User: How can a small helical protein grip a surface where charged side chains lie among hydrophobic ones? The target is the [ribosomal protein bS18]-alanine N-acetyltransferase from Moraxellaceae, possibly one domain of it, and the minibinder has 66 residues.

Target: MKQQISHMLTEQSESDLSQIAQLEKQLFSVGSWTDDVLQEFFSQRHTHFFVMRLDNKIMGYCMTQVMFDTAEILRIGVGRAHQGQGVAKQILMDVMTFLRNIKVDKLLLEVRNDNLSAIGLYQGFDFKQIHVRKNYYDNKDGTFTDALILQKGLD

Starting binder: NLEEKEEKVYEKLYEAAKKILGVEDPEEEKRLIDEVVEELIKEFGIMEEFREQLFRRVLYAKIQMQ

This is the structural model for those sequences.
């Protein structure tokens, strides 16, 4: 019987950050973050890393950052072998529980307007669109895609 | 120290958002935020990979102040 656990990283681990960097390369062909960039994010005062493990392997992660009473999701990723299994949903629930506990009022994120799966997930959590960054994502084929800024209140 | 450095960066980001509250033109908004972010990167030796993070912090603060 598998038990999936999502938790916040409280110590910097080269092994954990290396696993996240490998997932970054798998999931983001452009703009993936390397070990040293992840180490710098981890060292930032208000940045929090959440991971879900299966057999001591990171199968999904989320990076958040708090600025005053607002938080941003910097990245959320699920390894391809583990997608479609509710991993992102569970991590997001745990992130919001943590943010409520530290009295954060709002959670924001950006998503490609063509990422219908992610948009559906966020709408299920009552995120609402509050802004659009037109042509923000360069697809590298002469086309561009908008970034939607979504917000959820955390009462 | 490092905590003071981070606090100064946050203060400058917040003040930048306040200064552009009335700016509605997306191109002018982007230009003003880019200018502050460039100055922060140079002043505090911030890695180029964090440029977009700083940009979003200003933009999000502006949006939240409305």

Reply: It has to cover the hydrophobic patches while giving partners to any polar groups it takes out of water. Every structure and effect here comes from comparing computed models, and none is measured.

User: The starting binder is our first working design. In its third helix, E52 pairs with target R133 and hydrogen-bonds to target Y136, while Q53 hydrogen-bonds to target Q44 and Q65. Does E52L+Q53M improve recognition?

Reply: No, predicted recognition worsens. L52 rests against target Y136 and M53 against target F41 and L74, but the polar bonds are gone. Their loss may outweigh the new packing, though neither substitution is tested alone.

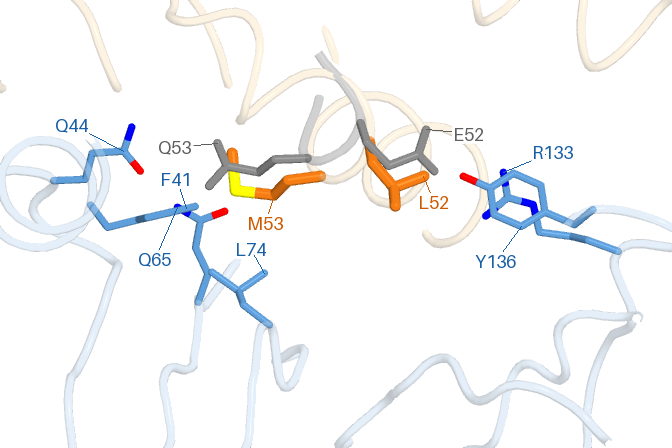
E52L+Q53M near target F41, Q65, R133 and Y136, with old side chains gray, new ones orange and target residues blue. Here and below, any dashes link polar atoms that lie close in one sampled model; some don't hold up in repeat predictions, and the text doesn't count them.

User: Binder Q64, late in helix 3, hydrogen-bonds to target Q151. After Q64Y, is binding more or less avid?

Reply: Apparently neither; modelled binding looks unchanged, so Q64 stays. Tyrosine keeps the bond and adds packing against target K106 and L108, to no evident benefit.

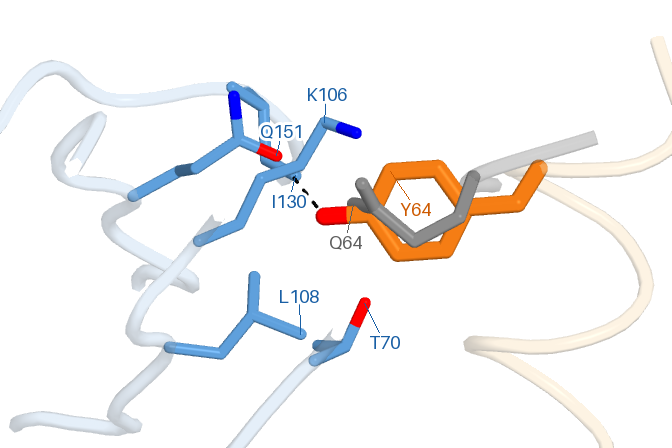
Q64Y beside target K106, L108 and Q151.

User: In binder helix 1, E6 hydrogen-bonds to the backbone of target R45, and E7 forms a salt bridge with its side chain. Would E6L+E7M hold the target more firmly?

Reply: No, less firmly, by prediction. Neither new side chain finds a lasting partner, although binder M47 gains contact with target D36. The arginine probably needs polar, ideally acidic, neighbours.

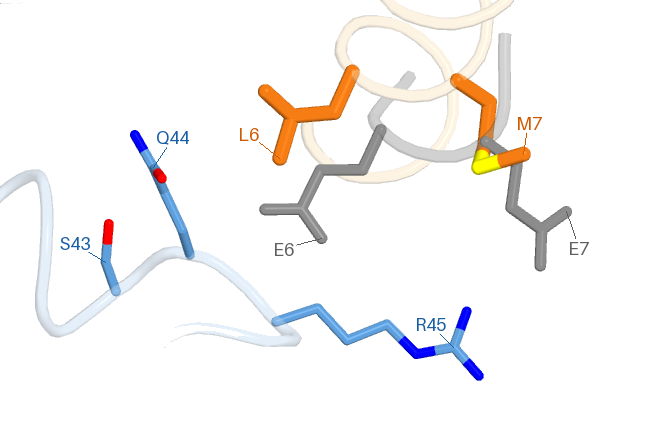
E6L+E7M beside target S43, Q44 and R45.

User: Binder F50, early in helix 3, lies against target E40 and F41. Would one anticipate F50Y binding less well than the working design?

Reply: Yes, weaker binding is predicted. The variant cannot be placed reliably on the target, so its contacts are unknown. The added hydroxyl may crowd the site or be costly to bury.

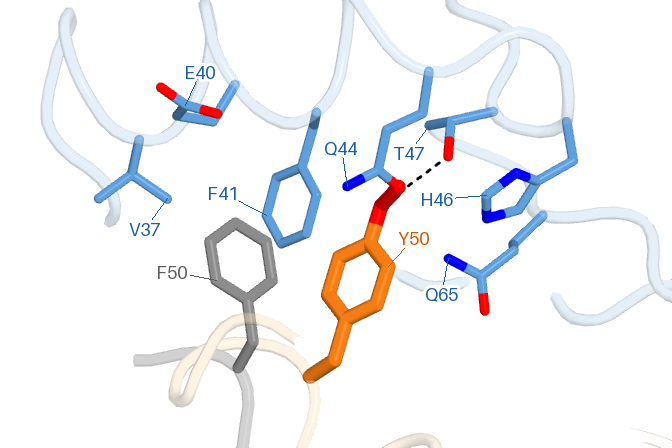
F50Y with target V37, E40, F41 and Q44.

User: Binder R56, midway along helix 3, makes a salt bridge with target E72 and touches target E110. Would R56K bind better or worse?

Reply: Neither; it is predicted to bind about the same, and R56 stays. Lysine preserves the salt bridge, suggesting that positive charge matters more here than arginine's shape.

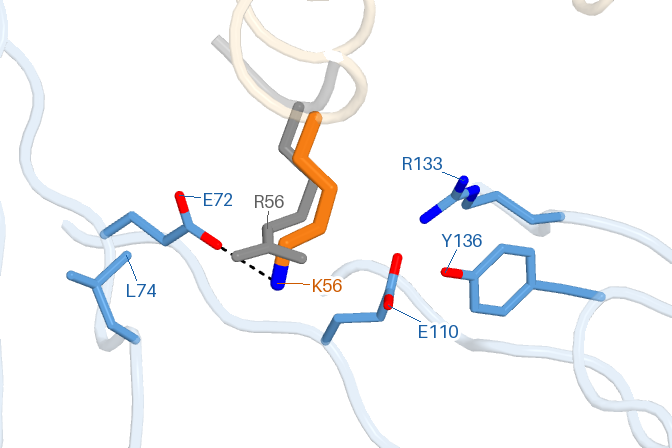
R56K near target E72, E110 and R133.

User: Binder I63, toward the end of helix 3, leans on target H131. Does the binder attach better after I63L?

Reply: Yes, it is predicted to attach better, and L63 enters the working design. Leucine touches the same histidine, while a close approach between binder E52 and the similarly charged target E110 disappears. Q64Y also removes that approach without benefit, so leucine's different branching may simply fit better.

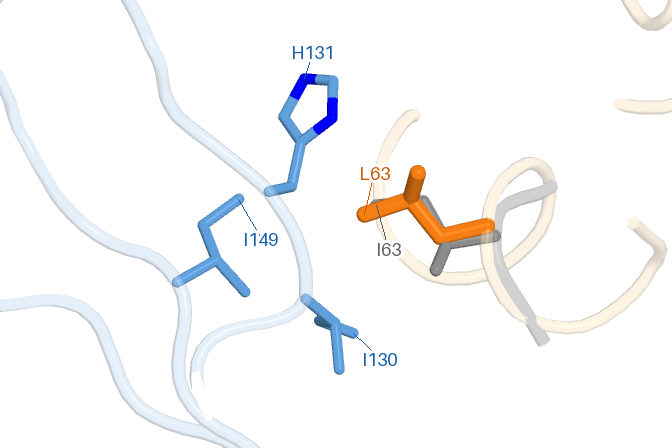
I63L beside target I130, H131 and I149.

User: Binder E3 in helix 1 only grazes target R45, while L59 in helix 3 sits against target R133 and I149. Does E3K+L59Y improve recognition?

Reply: No, predicted recognition worsens sharply. K3 has no stable contact, whereas Y59 keeps both neighbours and adds packing and a hydrogen bond with target H131. Those contacts do not explain the drop. Lysine near the target's arginine or tyrosine's bulk could be responsible.

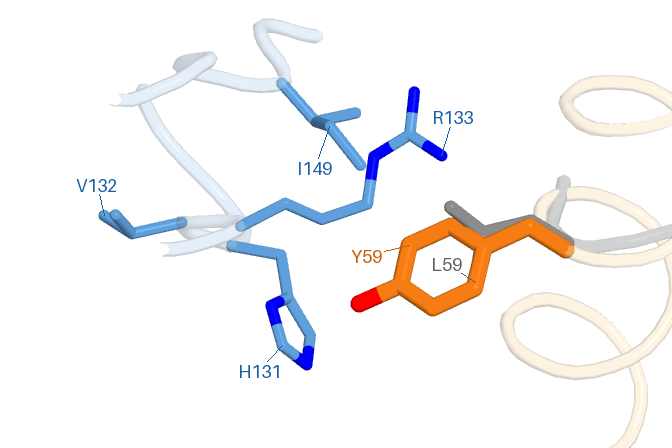
L59Y among target H131, R133 and I149.

User: Binder K42, in helix 2, has no persistent contact with the target. Is binding more or less avid after K42E?

Reply: It looks unchanged in the models, and K42 stays. Glutamate finds no partner either, which probably explains why the charge reversal is tolerated.

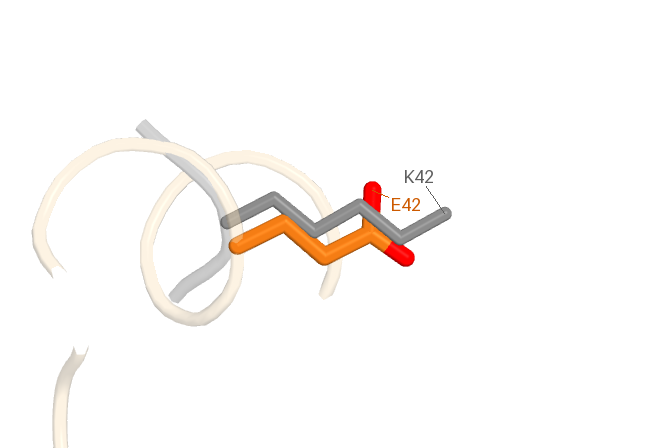
K42E, with no target residue near enough to draw.

User: Back at binder R56, paired with target E72 and touching target E110, would R56E give a firmer hold?

Reply: No, a far weaker hold is predicted, and no dependable bound arrangement emerges. Glutamate would plausibly be repelled by both target acids. Together with the tolerated lysine, this points to a need for positive charge.

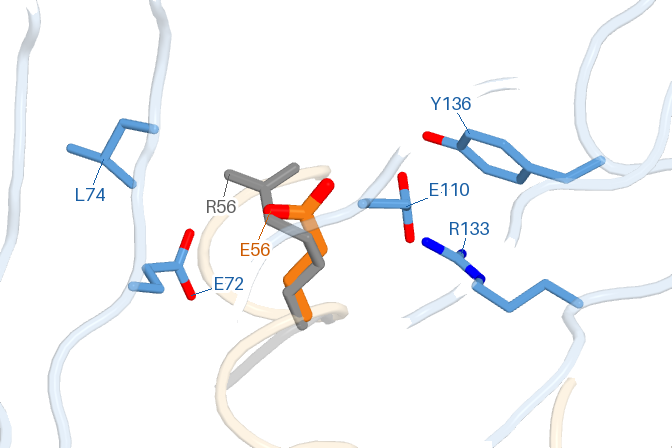
R56E laid onto the earlier design's pose, near target E72, E110 and R133.

User: In binder helix 3, R57 hydrogen-bonds to target Q65 and touches target M67, and L63 meets target H131. Is weaker binding predicted for R57M+L63I?

Reply: Yes, weaker binding is expected. Both positions keep their packing partners, but M57 loses the hydrogen bond. Since L63I undoes an earlier gain, the methionine's own effect is uncertain.

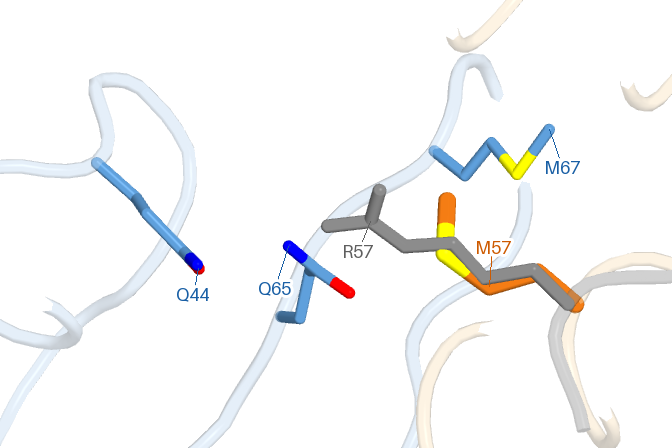
R57M beside target Q44, Q65 and M67.

User: Binder E6 and E7 still engage target R45. Would E6K+E7G bind better or worse than the working design?

Reply: Far worse, the prediction says. K6 hydrogen-bonds to the backbone of target S43 instead, G7 makes no lasting contact, and binder E52 again nears target E110. Both variants that remove this acidic pair suffer, suggesting that its hold on the arginine matters. Glycine may also loosen the helix.

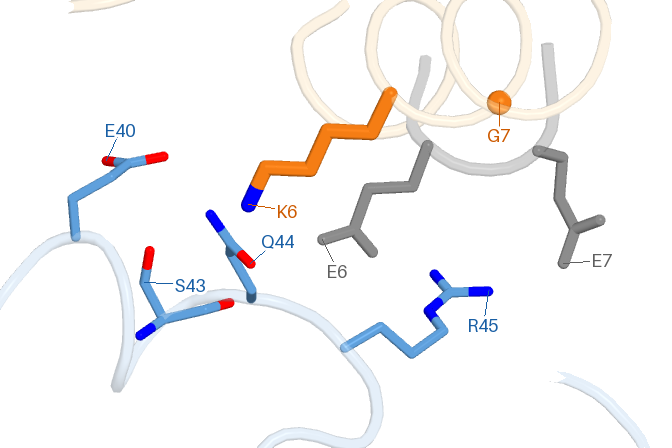
E6K+E7G near target E40, S43 and R45.

User: Binder E49, near the start of helix 3, rests on target V37. Is attachment better after E49K?

Reply: No, computed attachment is much poorer. K49 only brushes target D36 and V37. Elsewhere, binder Y10 reaches target M67, binder E29 bonds to target H131, and binder E52 approaches target E110. The binder may shift as a whole, but the local contacts do not account for so large a loss.

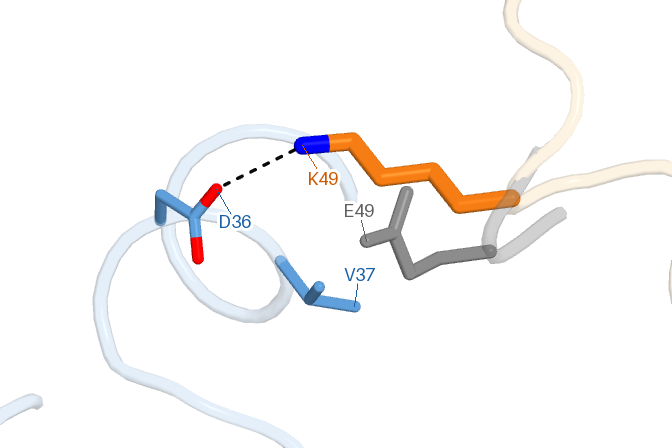
E49K beside target D36 and V37.

User: Binder F50 now lies against target V37, E40 and F41. Does F50M improve recognition?

Reply: Yes, predicted recognition improves, and M50 joins L63 in the working design. It keeps contact with target E40 and F41, while binder M47 gains target D36 and binder Q53 gains target F41. A flexible, nonpolar chain may settle here more easily than either aromatic ring.

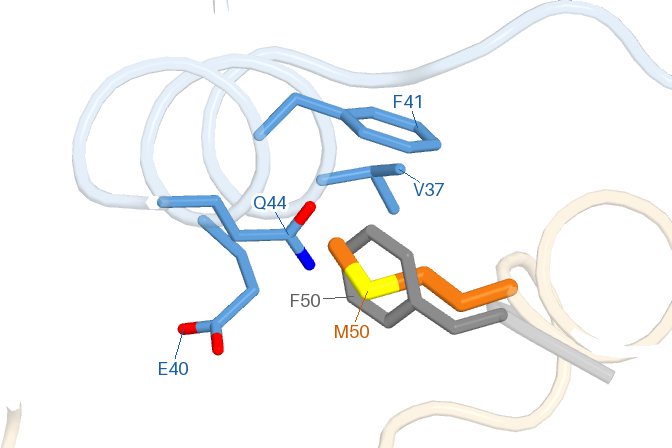
F50M among target V37, E40, F41 and Q44.

User: Binder Y60, in helix 3, covers target E72, L108 and I149. After Y60H, is binding more or less avid?

Reply: Less avid, it seems from the models. Histidine hydrogen-bonds to target E72 and E110 and still touches target L108, but loses target I149. Binder R56 gains a salt bridge to target E110 while nearing the positive target R133. The new polar bonds probably do not repay the larger ring's hydrophobic coverage.

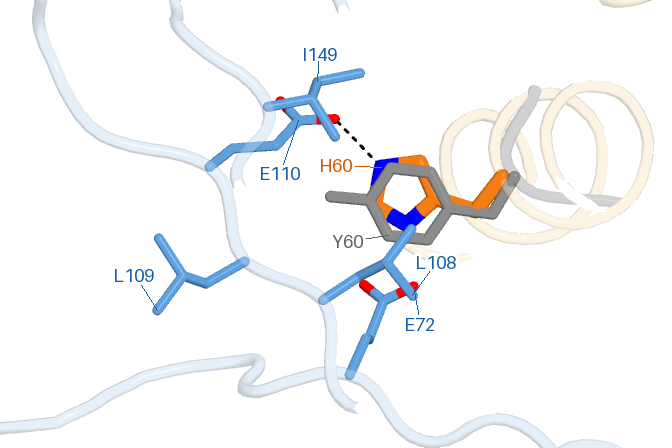
Y60H among target E72, L108, E110 and I149.

User: Binder Q53 touches target F41 and L74, binder R57 touches target M67, and both hydrogen-bond to target Q65. Would Q53V+R57N hold on more firmly?

Reply: Yes, more firmly in the prediction, and both pass into the working design. V53 keeps the packing against target F41 and L74, N57 keeps the bond to target Q65 and the contact with target M67, and binder Y10 gains target H46. Shorter side chains may let the helix sit closer while matching each patch's chemistry, though neither can be credited separately.

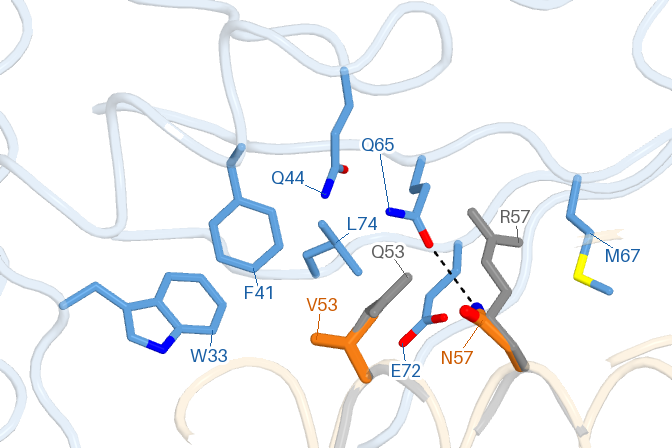
Q53V+R57N near target F41, Q65, M67 and L74.

User: In binder helix 1, Y10 touches target H46 and M67 and hydrogen-bonds to the backbone of target V66, while E11 has no regular partner. Would weaker binding be predicted for Y10M+E11Q?

Reply: No, comparable binding is expected, and the pair is not adopted. M10 retains only target M67, and Q11 stays unengaged. Tyrosine's additional contacts seem dispensable, at least in this combination.

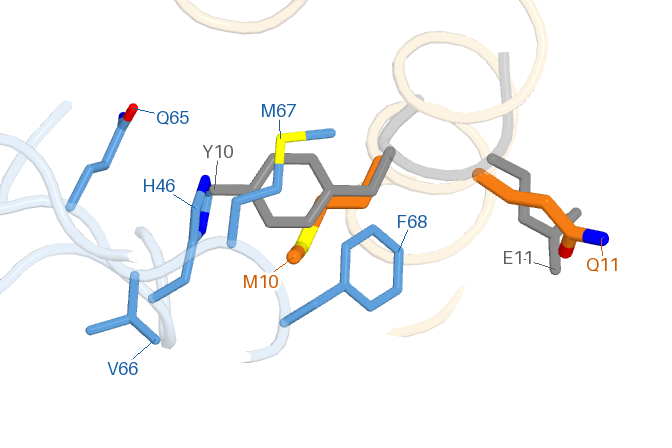
Y10M+E11Q near target H46, V66 and M67.

User: Which design comes out best overall?

Reply: The one carrying F50M+Q53V+R57N+I63L. It is predicted to bind far better than the starting binder, and its interface is modelled with confidence.

Final binder: NLEEKEEKVYEKLYEAAKKILGVEDPEEEKRLIDEVVEELIKEFGIMEEMREVLFRNVLYAKLQMQ

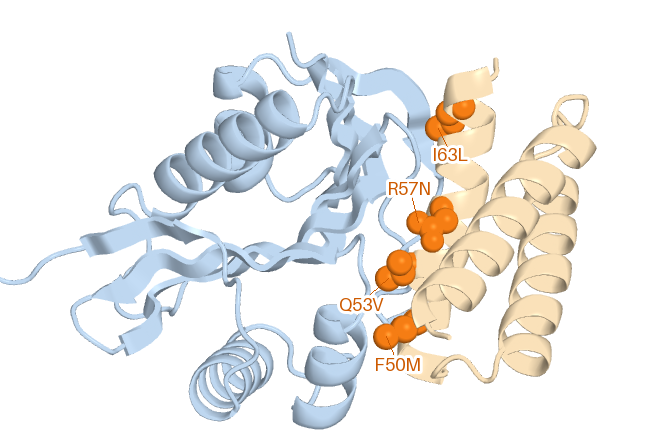
The final complex, with the target pale blue, the binder pale orange and the side chains of F50M+Q53V+R57N+I63L as orange spheres.

User: What does this target want from a binder?

Reply: The predictions favor an interface carried mainly by binder helix 3. Its preferred nonpolar contacts are methionine at 50 against target E40 and F41, leucine at 63 against target H131, and tyrosine at 60 across target L108 and I149. Valine at 53 and asparagine at 57 are favored as a pair, one meeting target F41 and L74 and the other bonding to target Q65. Charge complements this packing, with arginine or lysine at binder 56 facing target E72, and acids at binder 6 and 7 holding target R45.

The predictions disfavor an acid at binder 56, lysine at 49, tyrosine at 50, histidine at 60 and removal of the helix 1 acidic pair, along with the combinations E52L+Q53M and E3K+L59Y. Extra contacts alone are a poor guide, since the predicted gains come from side chains that largely keep existing partners while changing shape.